Designing a minibinder against a universal stress protein

An arginine ends the chain of our target, a universal stress protein. It sits just past a hydrophobic strand, which forms the binding site together with nearby helices and loops.

Target sequence: MYRHILIATDGSFLASRGVAHGVQLAKALNAKVTLLTVSERFHAFSLEAEQLEETASSFKEHVAKEASKTLEEAAKVAADAGVEASPIHREDDEPYQAIVRTAEGRGCDLIVMASHGRGGVSAMFLGSETLKVLSHSKLPVLVVR

Starting binder, 63 residues: QLEIEIYRTEDGLVVLVVSLEDEDGGPVEIEFAFRSDEAADEFLRQFSREDLEELAKLIAEQQ

Predicted complex (target, then binder):
Amino acid sequence: MYRHILIATDGSFLASRGVAHGVQLAKALNAKVTLLTVSERFHAFSLEAEQLEETASSFKEHVAKEASKTLEEAAKVAADAGVEASPIHREDDEPYQAIVRTAEGRGCDLIVMASHGRGGVSAMFLGSETLKVLSHSKLPVLVVR
Amino acid sequence: QLEIEIYRTEDGLVVLVVSLEDEDGGPVEIEFAFRSDEAADEFLRQFSREDLEELAKLIAEQQ
């Protein structure tokens, strides 16, 4: 039944564990994957118009380069496991919005998210982004620590 | 060796914890979070105990 898994990643070591676990889940289910990375938007409050345009362009190039690197690394994990994956980059200051919208727009039926774990009560702590996703989506979330 | 626990958070969410203890390695713990009891029930109609055990074993092999 679960056929299309969304894996959110920010390129960190913790997120790389999320990619690894999510790909193994997809492999076990014979499901395809959407790999999503979300970047913050450019904000400038005190720059001149010409300087603002140049600075925004440079920021977007940097963001695109970082996103490509993150997605290429995650896609390699999926390819090595024989899992079909489609990379997507979104810009949003609130990652849960991008996650929910992308999952809905692509017909994903399960979400994988990494969350900083704690000893002792880690199963009771879901992290703020995971809580926001669950507040705005009916999809199950695999929480990777 | 396989244990499945379900509990509710203070926020009213449902968490399914699948634990597999490996004699030679550390334990494997997989967490699924759900918006509601209904979402968790729907998930469990799709995943049998055997399915969850196979998933836990695959993840253990990655560690």
């Amino acid at each position: 039944m679960y056929r299309h898994i969304l894996i959110a990643t920010d390129g960190s070591f913790l997120a790389s564990r999320g990619v690894a676990h999510g790909v193994q889940l997809a492999k076990a289910l014979n499901a395809k994957v959407t790999l999503l990375t979300v970047s913050e938007r450019f904000h400038a409050f005190s720059l001149e118009a010409e300087q603002l345009e140049e600075t925004a362009s440079s920021f977007k190039e940097h963001v695109a380069k970082e996103a490509s690197k993150t997605l290429e690394e995650a896609a390699k994990v999926a390819a090595d496991a024989g899992v079909e994956a489609s990379p997507i980059h979104r810009e949003d200051d609130e990652p849960y919005q991008a996650i929910v919208r992308t999952a809905e727009g692509r017909g994903c039926d399960l979400i994988v998210m990494a969350s900083h774990g704690r000893g002792g009560v880690s199963a009771m702590f879901l992290g703020s982004e995971t809580l926001k996703v669950l507040s705005h989506s009916k999809l199950p979330v695999l929480v990777v620590r | 060796q396989l244990e499945i626990e379900i509990y509710r958070t203070e926020d009213g969410l449902v968490v399914l914890v699948v634990s597999l203890e490996d004699e030679d390695g550390g334990p494997v713990e997989i967490e699924f979070a759900f918006r509601s009891d209904e979402a968790a029930d729907e998930f469990l109609r799709q995943f049998s105990r055997e399915d969850l055990e196979e998933l836990a074993k695959l993840i253990a092999e990655q560690q």

The binder's third strand pairs with the target's strand at V141 and V143, while its helices lie against the target's Y2 and the helix bearing H21, Q24 and L25. All structures and outcomes here are computed predictions, unverified by experiment. Every change is made in the binder, and each mutant is compared with the current lead, the best design so far.

Problem. Is the D11E, L13H, A39I, F47Y mutant predicted to bind more strongly?

Solution. No, it appears comparable, and the starting design stays. H13 in the second strand keeps the target's L134 but loses L126, and loop residue Y47 keeps the target's L29 but loses Y2. I39 settles against the target's K138, perhaps offsetting those losses.

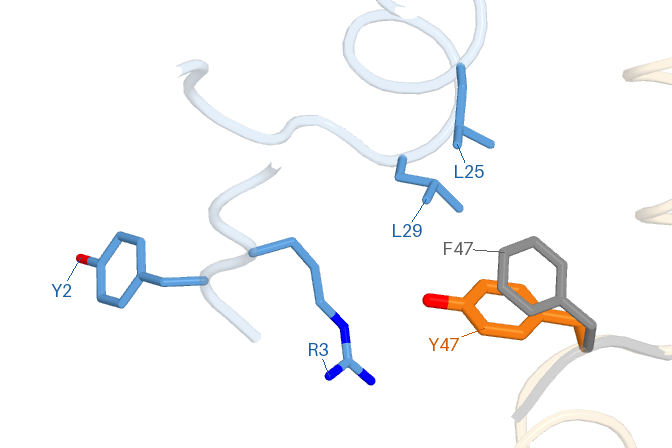
F47Y, with the old side chain gray, the new one orange, and target residues, including Y2, L25 and L29, blue. Dashes in these pictures mark polar contacts in a single prediction; the text counts only contacts that most of the models share.

Problem. With E31D, Q46E, L58D and Q62G, would the binder lose grip?

Solution. Yes, its predicted grip loosens. The shorter D31 keeps the salt bridge to the target's R145 but no longer lies against that residue. In the second helix, G62 has no side chain to offer the target's Q24. Either loss could contribute.

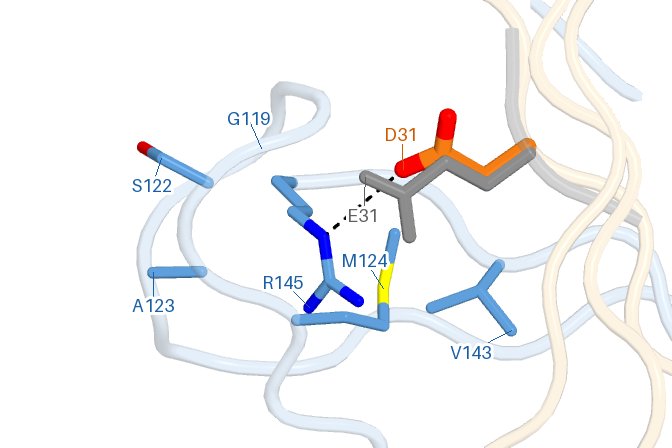
E31D beside the target's M124, V143 and R145.

Problem. A quick check on A33V, E42I, Q46I and L55Q: gain, loss or wash?

Solution. A large predicted loss, with no reliable bound structure to inspect. In the current lead, A33 bonds to the backbone of the target's V141, and L55 touches the target's L25. Valine may crowd the paired strands, and glutamine may suit a leucine partner poorly.

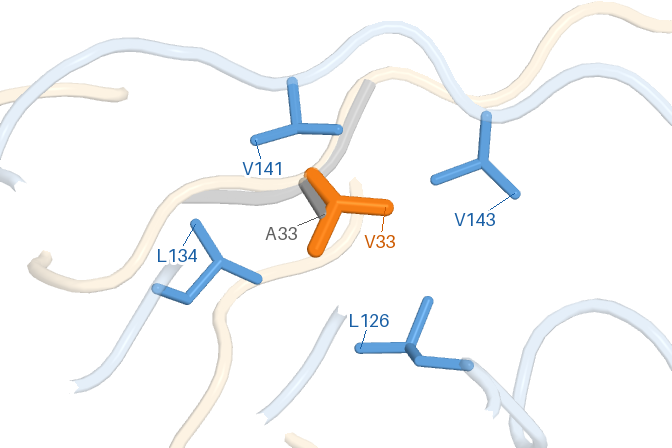
A33V laid onto the earlier pose, with the target's L126, L134 and V141.

Problem. Suppose the current lead acquires Y7F, D11Q and Q62N. Which way does binding move?

Solution. Upward, in the prediction, and this mutant becomes the current lead. Without its hydroxyl, the first-strand ring moves from the target's A123 and M124 to G120 and V121, a stretch of loop that may prefer a nonpolar partner. Q11 and N62 keep much the same contacts, though their share cannot be separated out.

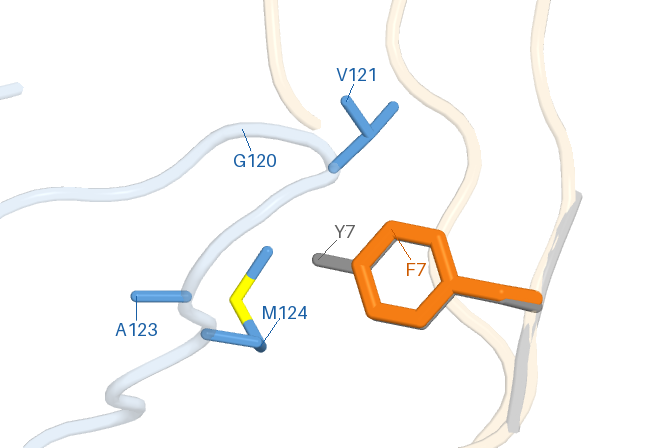
Y7F among the target's G120, V121, A123 and M124.

Problem. Is the F7W, E31S, E42K mutant expected to bind more strongly?

Solution. No, it appears to bind more weakly. S31 keeps the backbone bond to the target's V143 but, being neutral, forms no salt bridge with R145. The bulkier W7 leaves the target's G120 and V121 for M124. Both are plausible costs.

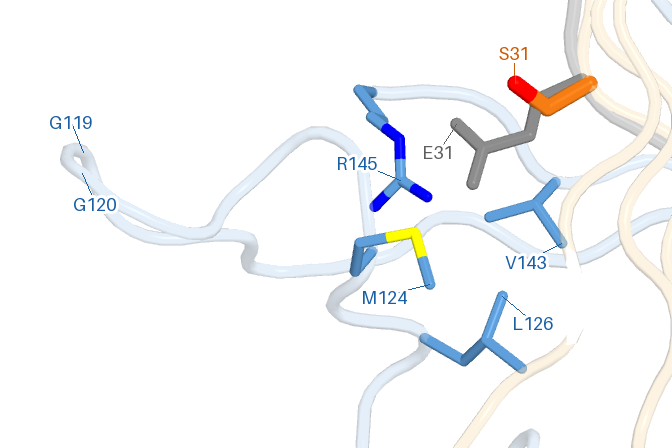
E31S near the target's V143 and R145.

Problem. If we make L13P and R35N, does the binder lose grip?

Solution. No, its modelled grip tightens, and both changes are carried forward. Where L13 touches only the target's L134, P13 also reaches L126 and L131, suggesting that its compact ring fits this leucine patch. N35 shifts a hydrogen bond from the backbone of the target's S135 to that of S137, and the binder's Q11 now bonds to the backbone of the target's L126.

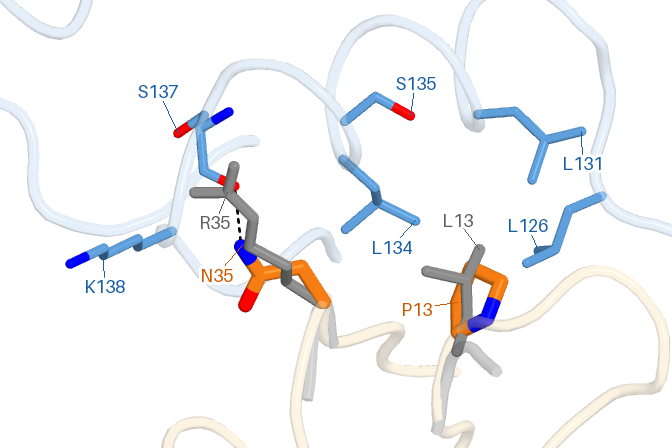
R35N and L13P with the target's L126, L131, L134, S135 and S137.

Problem. Take F34R, E42K, F47M and L55I: gain, loss or wash?

Solution. A heavy computed loss, and the binder cannot be placed with confidence. In the current lead, third-strand F34 rests on the target's P140. Putting a charge at that nonpolar contact is a reasonable suspect, although the other changes may share the blame.

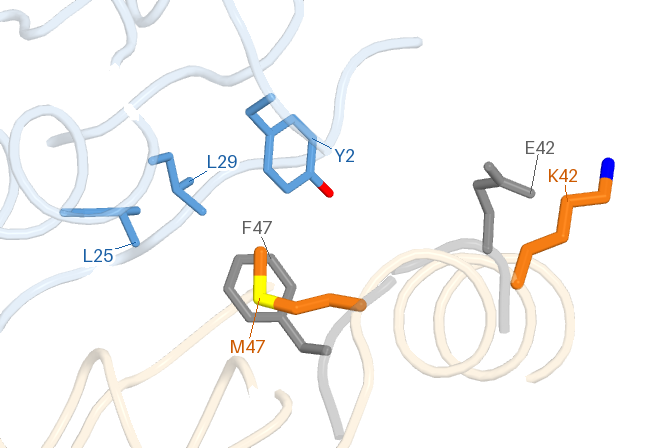
F47M and E42K with the target's Y2, L25 and L29.

Problem. If the current lead takes on G26K, F47M, L55F and L58N, where does binding go?

Solution. Predicted binding rises, and this mutant is now the current lead. In the second helix, L55 meets only the target's L25, whereas F55 spans H21, Q24, L25 and L142, apparently filling the space between the target's helix and strand. N58 adds a hydrogen bond to the target's Q24. M47 keeps the target's Y2 and L29 but gives up L25, and K26 makes no lasting contact.

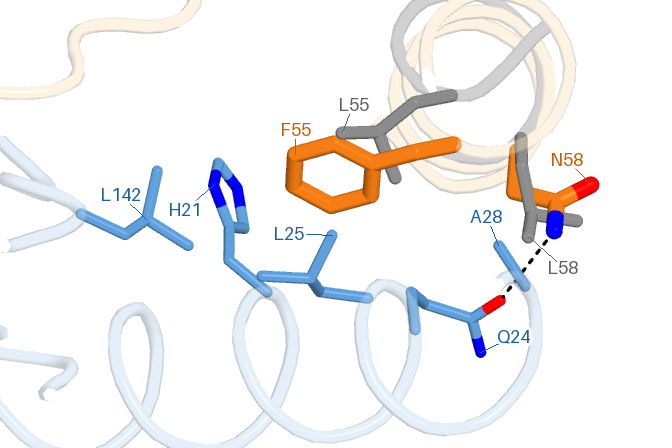
L55F and L58N facing the target's H21, Q24, L25 and L142.

Problem. Are D51E and E54D predicted to strengthen binding?

Solution. No, it appears comparable, so neither is kept. Both second-helix changes preserve charge. E51 still touches the target's L29, while the shorter D54 loses the target's A28, a contact that seems to matter little.

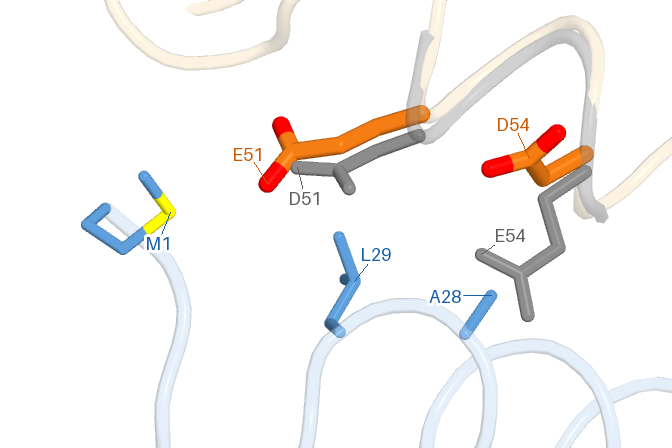
D51E and E54D near the target's A28 and L29.

Problem. Would A39N, E54R and I59L loosen the binder's grip?

Solution. No, the predicted grip stays about the same, and the current lead stands. N39 and R54 gain hydrogen bonds to the target's backbone at K138 and A28, but the binder's N58 loses its bond to the target's Q24, so the effects may cancel. L59, like isoleucine, covers the target's H21 and Q24.

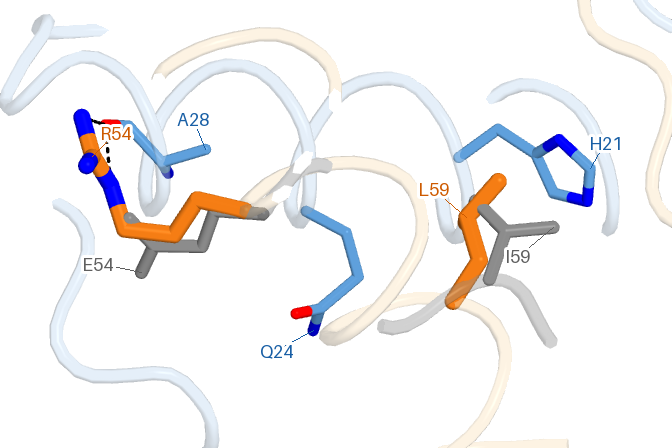
I59L and E54R beside the target's H21, Q24 and A28.

Problem. What of R8H, L44M and I59L: gain, loss or wash?

Solution. A predicted wash, and none is kept. Binder positions 8 and 44 have no persistent target contact before or after, and leucine again stands in for isoleucine against the target's H21 and Q24.

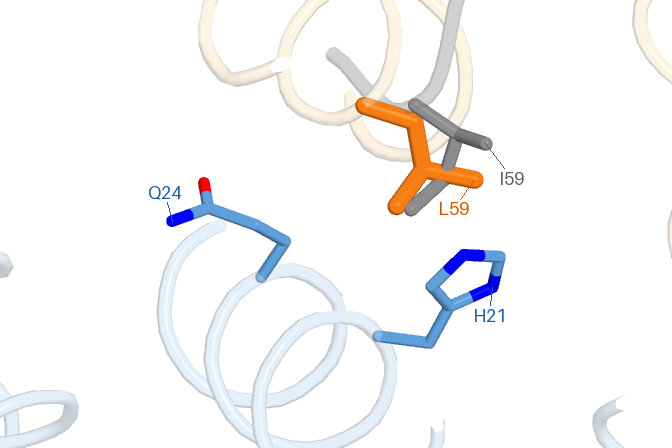
I59L with the target's H21 and Q24.

Problem. Imagine the current lead with F34M and E54K. Which way does binding move?

Solution. Sharply downward, as modelled. M34 leaves the target's P140 for V141 and L142, and K54 loses the target's A28. The binder shifts, breaking the bond from its Q11 to the target's L126. The ring of F34 may help hold the paired strands in position.

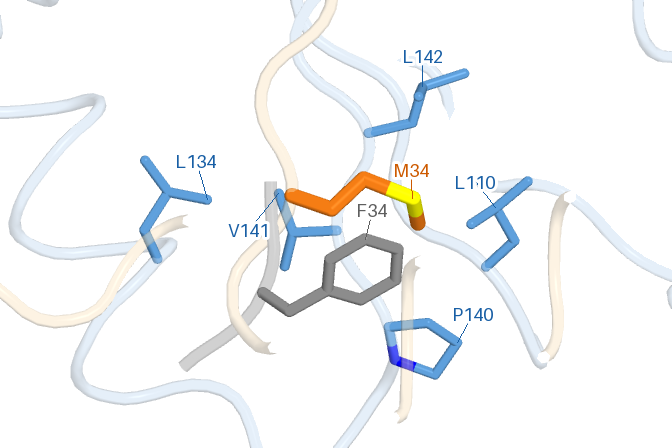
F34M beside the target's P140, V141 and L142.

Problem. Is the A33R, F34L mutant predicted to bind more strongly?

Solution. No, it appears far weaker, with no dependable binding arrangement. The small A33 fits against the target's L126 and L134, where a long, charged arginine probably has no room. Leucine also removes the ring that meets the target's P140.

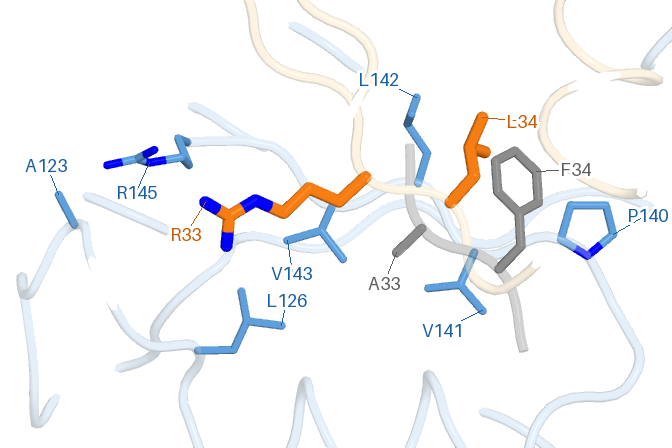
A33R and F34L with the target's L126, P140 and V141.

Problem. If F32I and E54Q are made, does the binder lose grip?

Solution. Yes, its predicted grip loosens greatly. Third-strand F32 bridges the target's L25 and L142, while I32 reaches only the latter. Q54 leaves the target's A28, the binder moves, and its Q11 loses the target's F125 and L126. This ring, too, seems to help seat the binder.

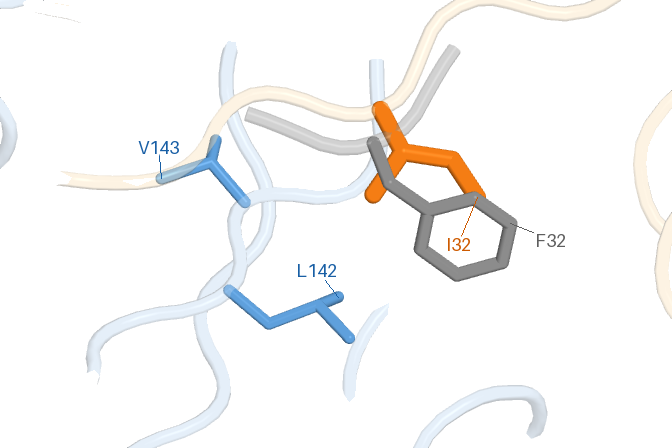
F32I, with the old binder laid onto the new pose, by the target's L142 and V143.

Problem. Consider V17S, E31I and F34I: gain, loss or wash?

Solution. A large computed loss, leaving no trustworthy complex. V17 only grazes the target's M124, so suspicion falls on the isoleucines, which remove the charge facing the target's R145 and the ring on its P140.

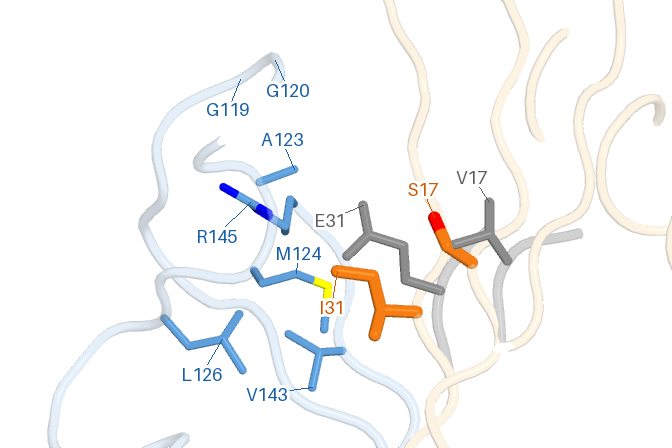
E31I and V17S near the target's M124, V143 and R145.

Problem. Give the current lead Q11M, E31N, Q46F and N58Q. Where does binding go?

Solution. Far down, in the prediction, and the binder's placement becomes uncertain. The original residues all make polar links to the target: Q11 and Q46 to its backbone at L126 and M1, E31 to its R145, and N58 to its Q24. Disturbing them together probably costs too much.

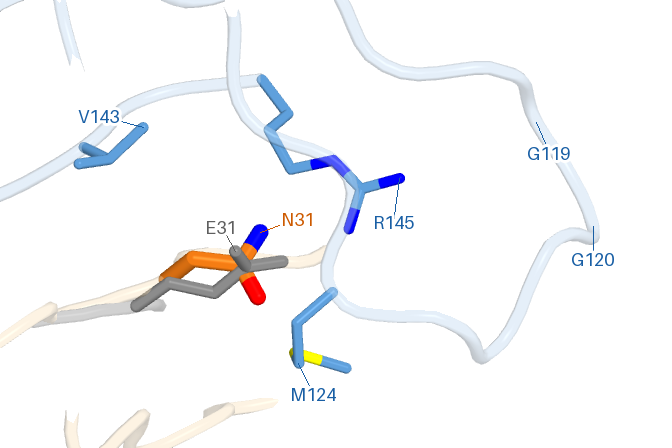
E31N among the target's G119, M124, V143 and R145.

Problem. Is stronger binding expected from F32Y, A33G, E42Q and F55R?

Solution. No, it appears much weaker, and no convincing pose emerges. Arginine and tyrosine bring polar groups to positions facing the target's L25 and L142, while glycine may make the pairing strand too flexible.

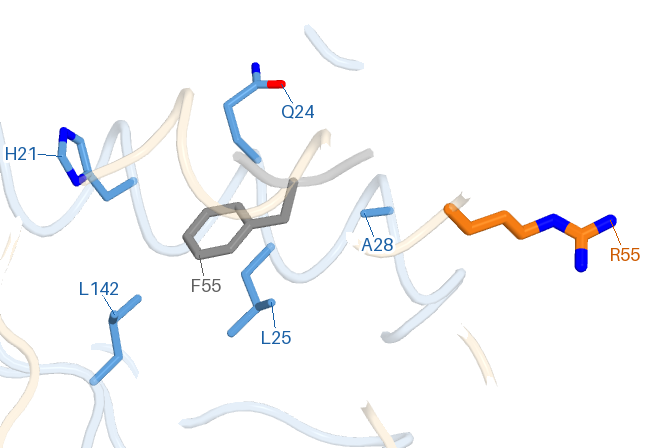
F55R laid onto the earlier pose, with the target's H21, Q24, L25 and L142.

Problem. Would the I30A, E42M, F55I, N58L mutant lose grip?

Solution. Yes, its modelled grip loosens. I55 touches the target's L25 and L29 but loses H21, Q24 and L142, and the L58 side chain cannot hydrogen bond to the target's Q24. This fits a preference for a broad ring with a polar neighbor, without isolating either.

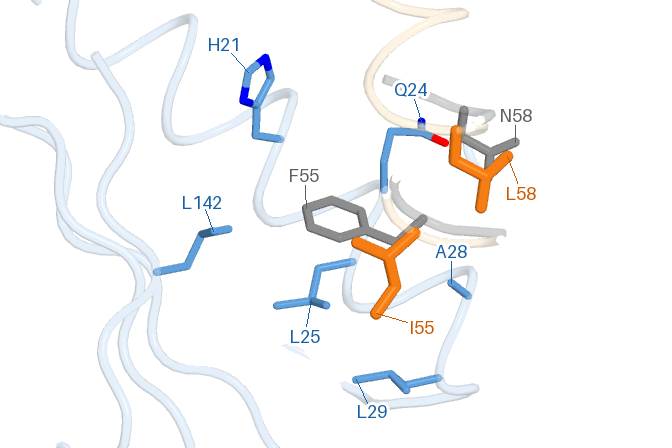
F55I and N58L facing the target's H21, Q24, L25, L29 and L142.

Problem. And E42L with I59N: gain, loss or wash?

Solution. A large predicted loss. N59 keeps the target's H21 but loses Q24, and L42 gives up a glancing touch on the target's Y2. Binder position 59 may need a hydrophobic side chain, but these small contact differences do not explain so large a drop.

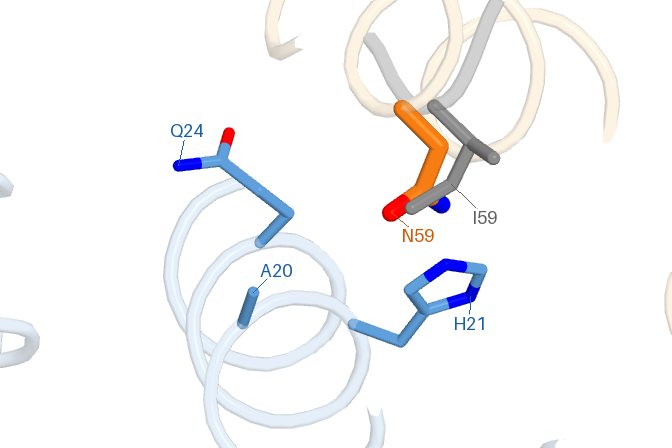
I59N beside the target's A20, H21 and Q24.

The best design overall carries Y7F, D11Q, L13P, G26K, R35N, F47M, L55F, L58N and Q62N, and is predicted to bind far better than the start.

Final sequence: QLEIEIFRTEQGPVVLVVSLEDEDGKPVEIEFAFNSDEAADEFLRQMSREDLEEFAKNIAENQ

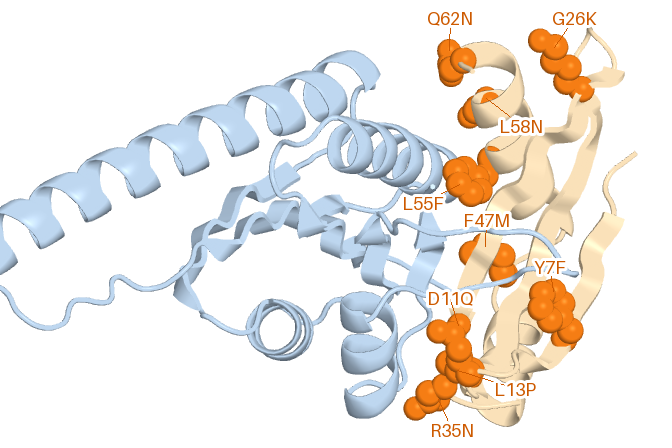
The final complex, with the target pale blue, the binder pale orange, and side chains that differ from the start as orange spheres.

What, then, does this target want? Because changes come in groups, each preference is an inference. The predictions favor a binder strand paired with the target's V141 and V143, carrying glutamate at 31 for the target's R145, a small alanine at 33, and phenylalanines at 32 and 34 for the target's L25, L142 and P140.

Against the target's helix, they favor phenylalanine at binder position 55, asparagine at 58, and isoleucine or leucine at 59. Toward its loops and leucine patch, they favor the binder's F7 and P13, with Q11 and N35 bonding to the target's backbone. They disfavor removing the strand's aromatic rings, replacing E31 or A33, and putting polar or charged side chains at binder positions 55 and 59.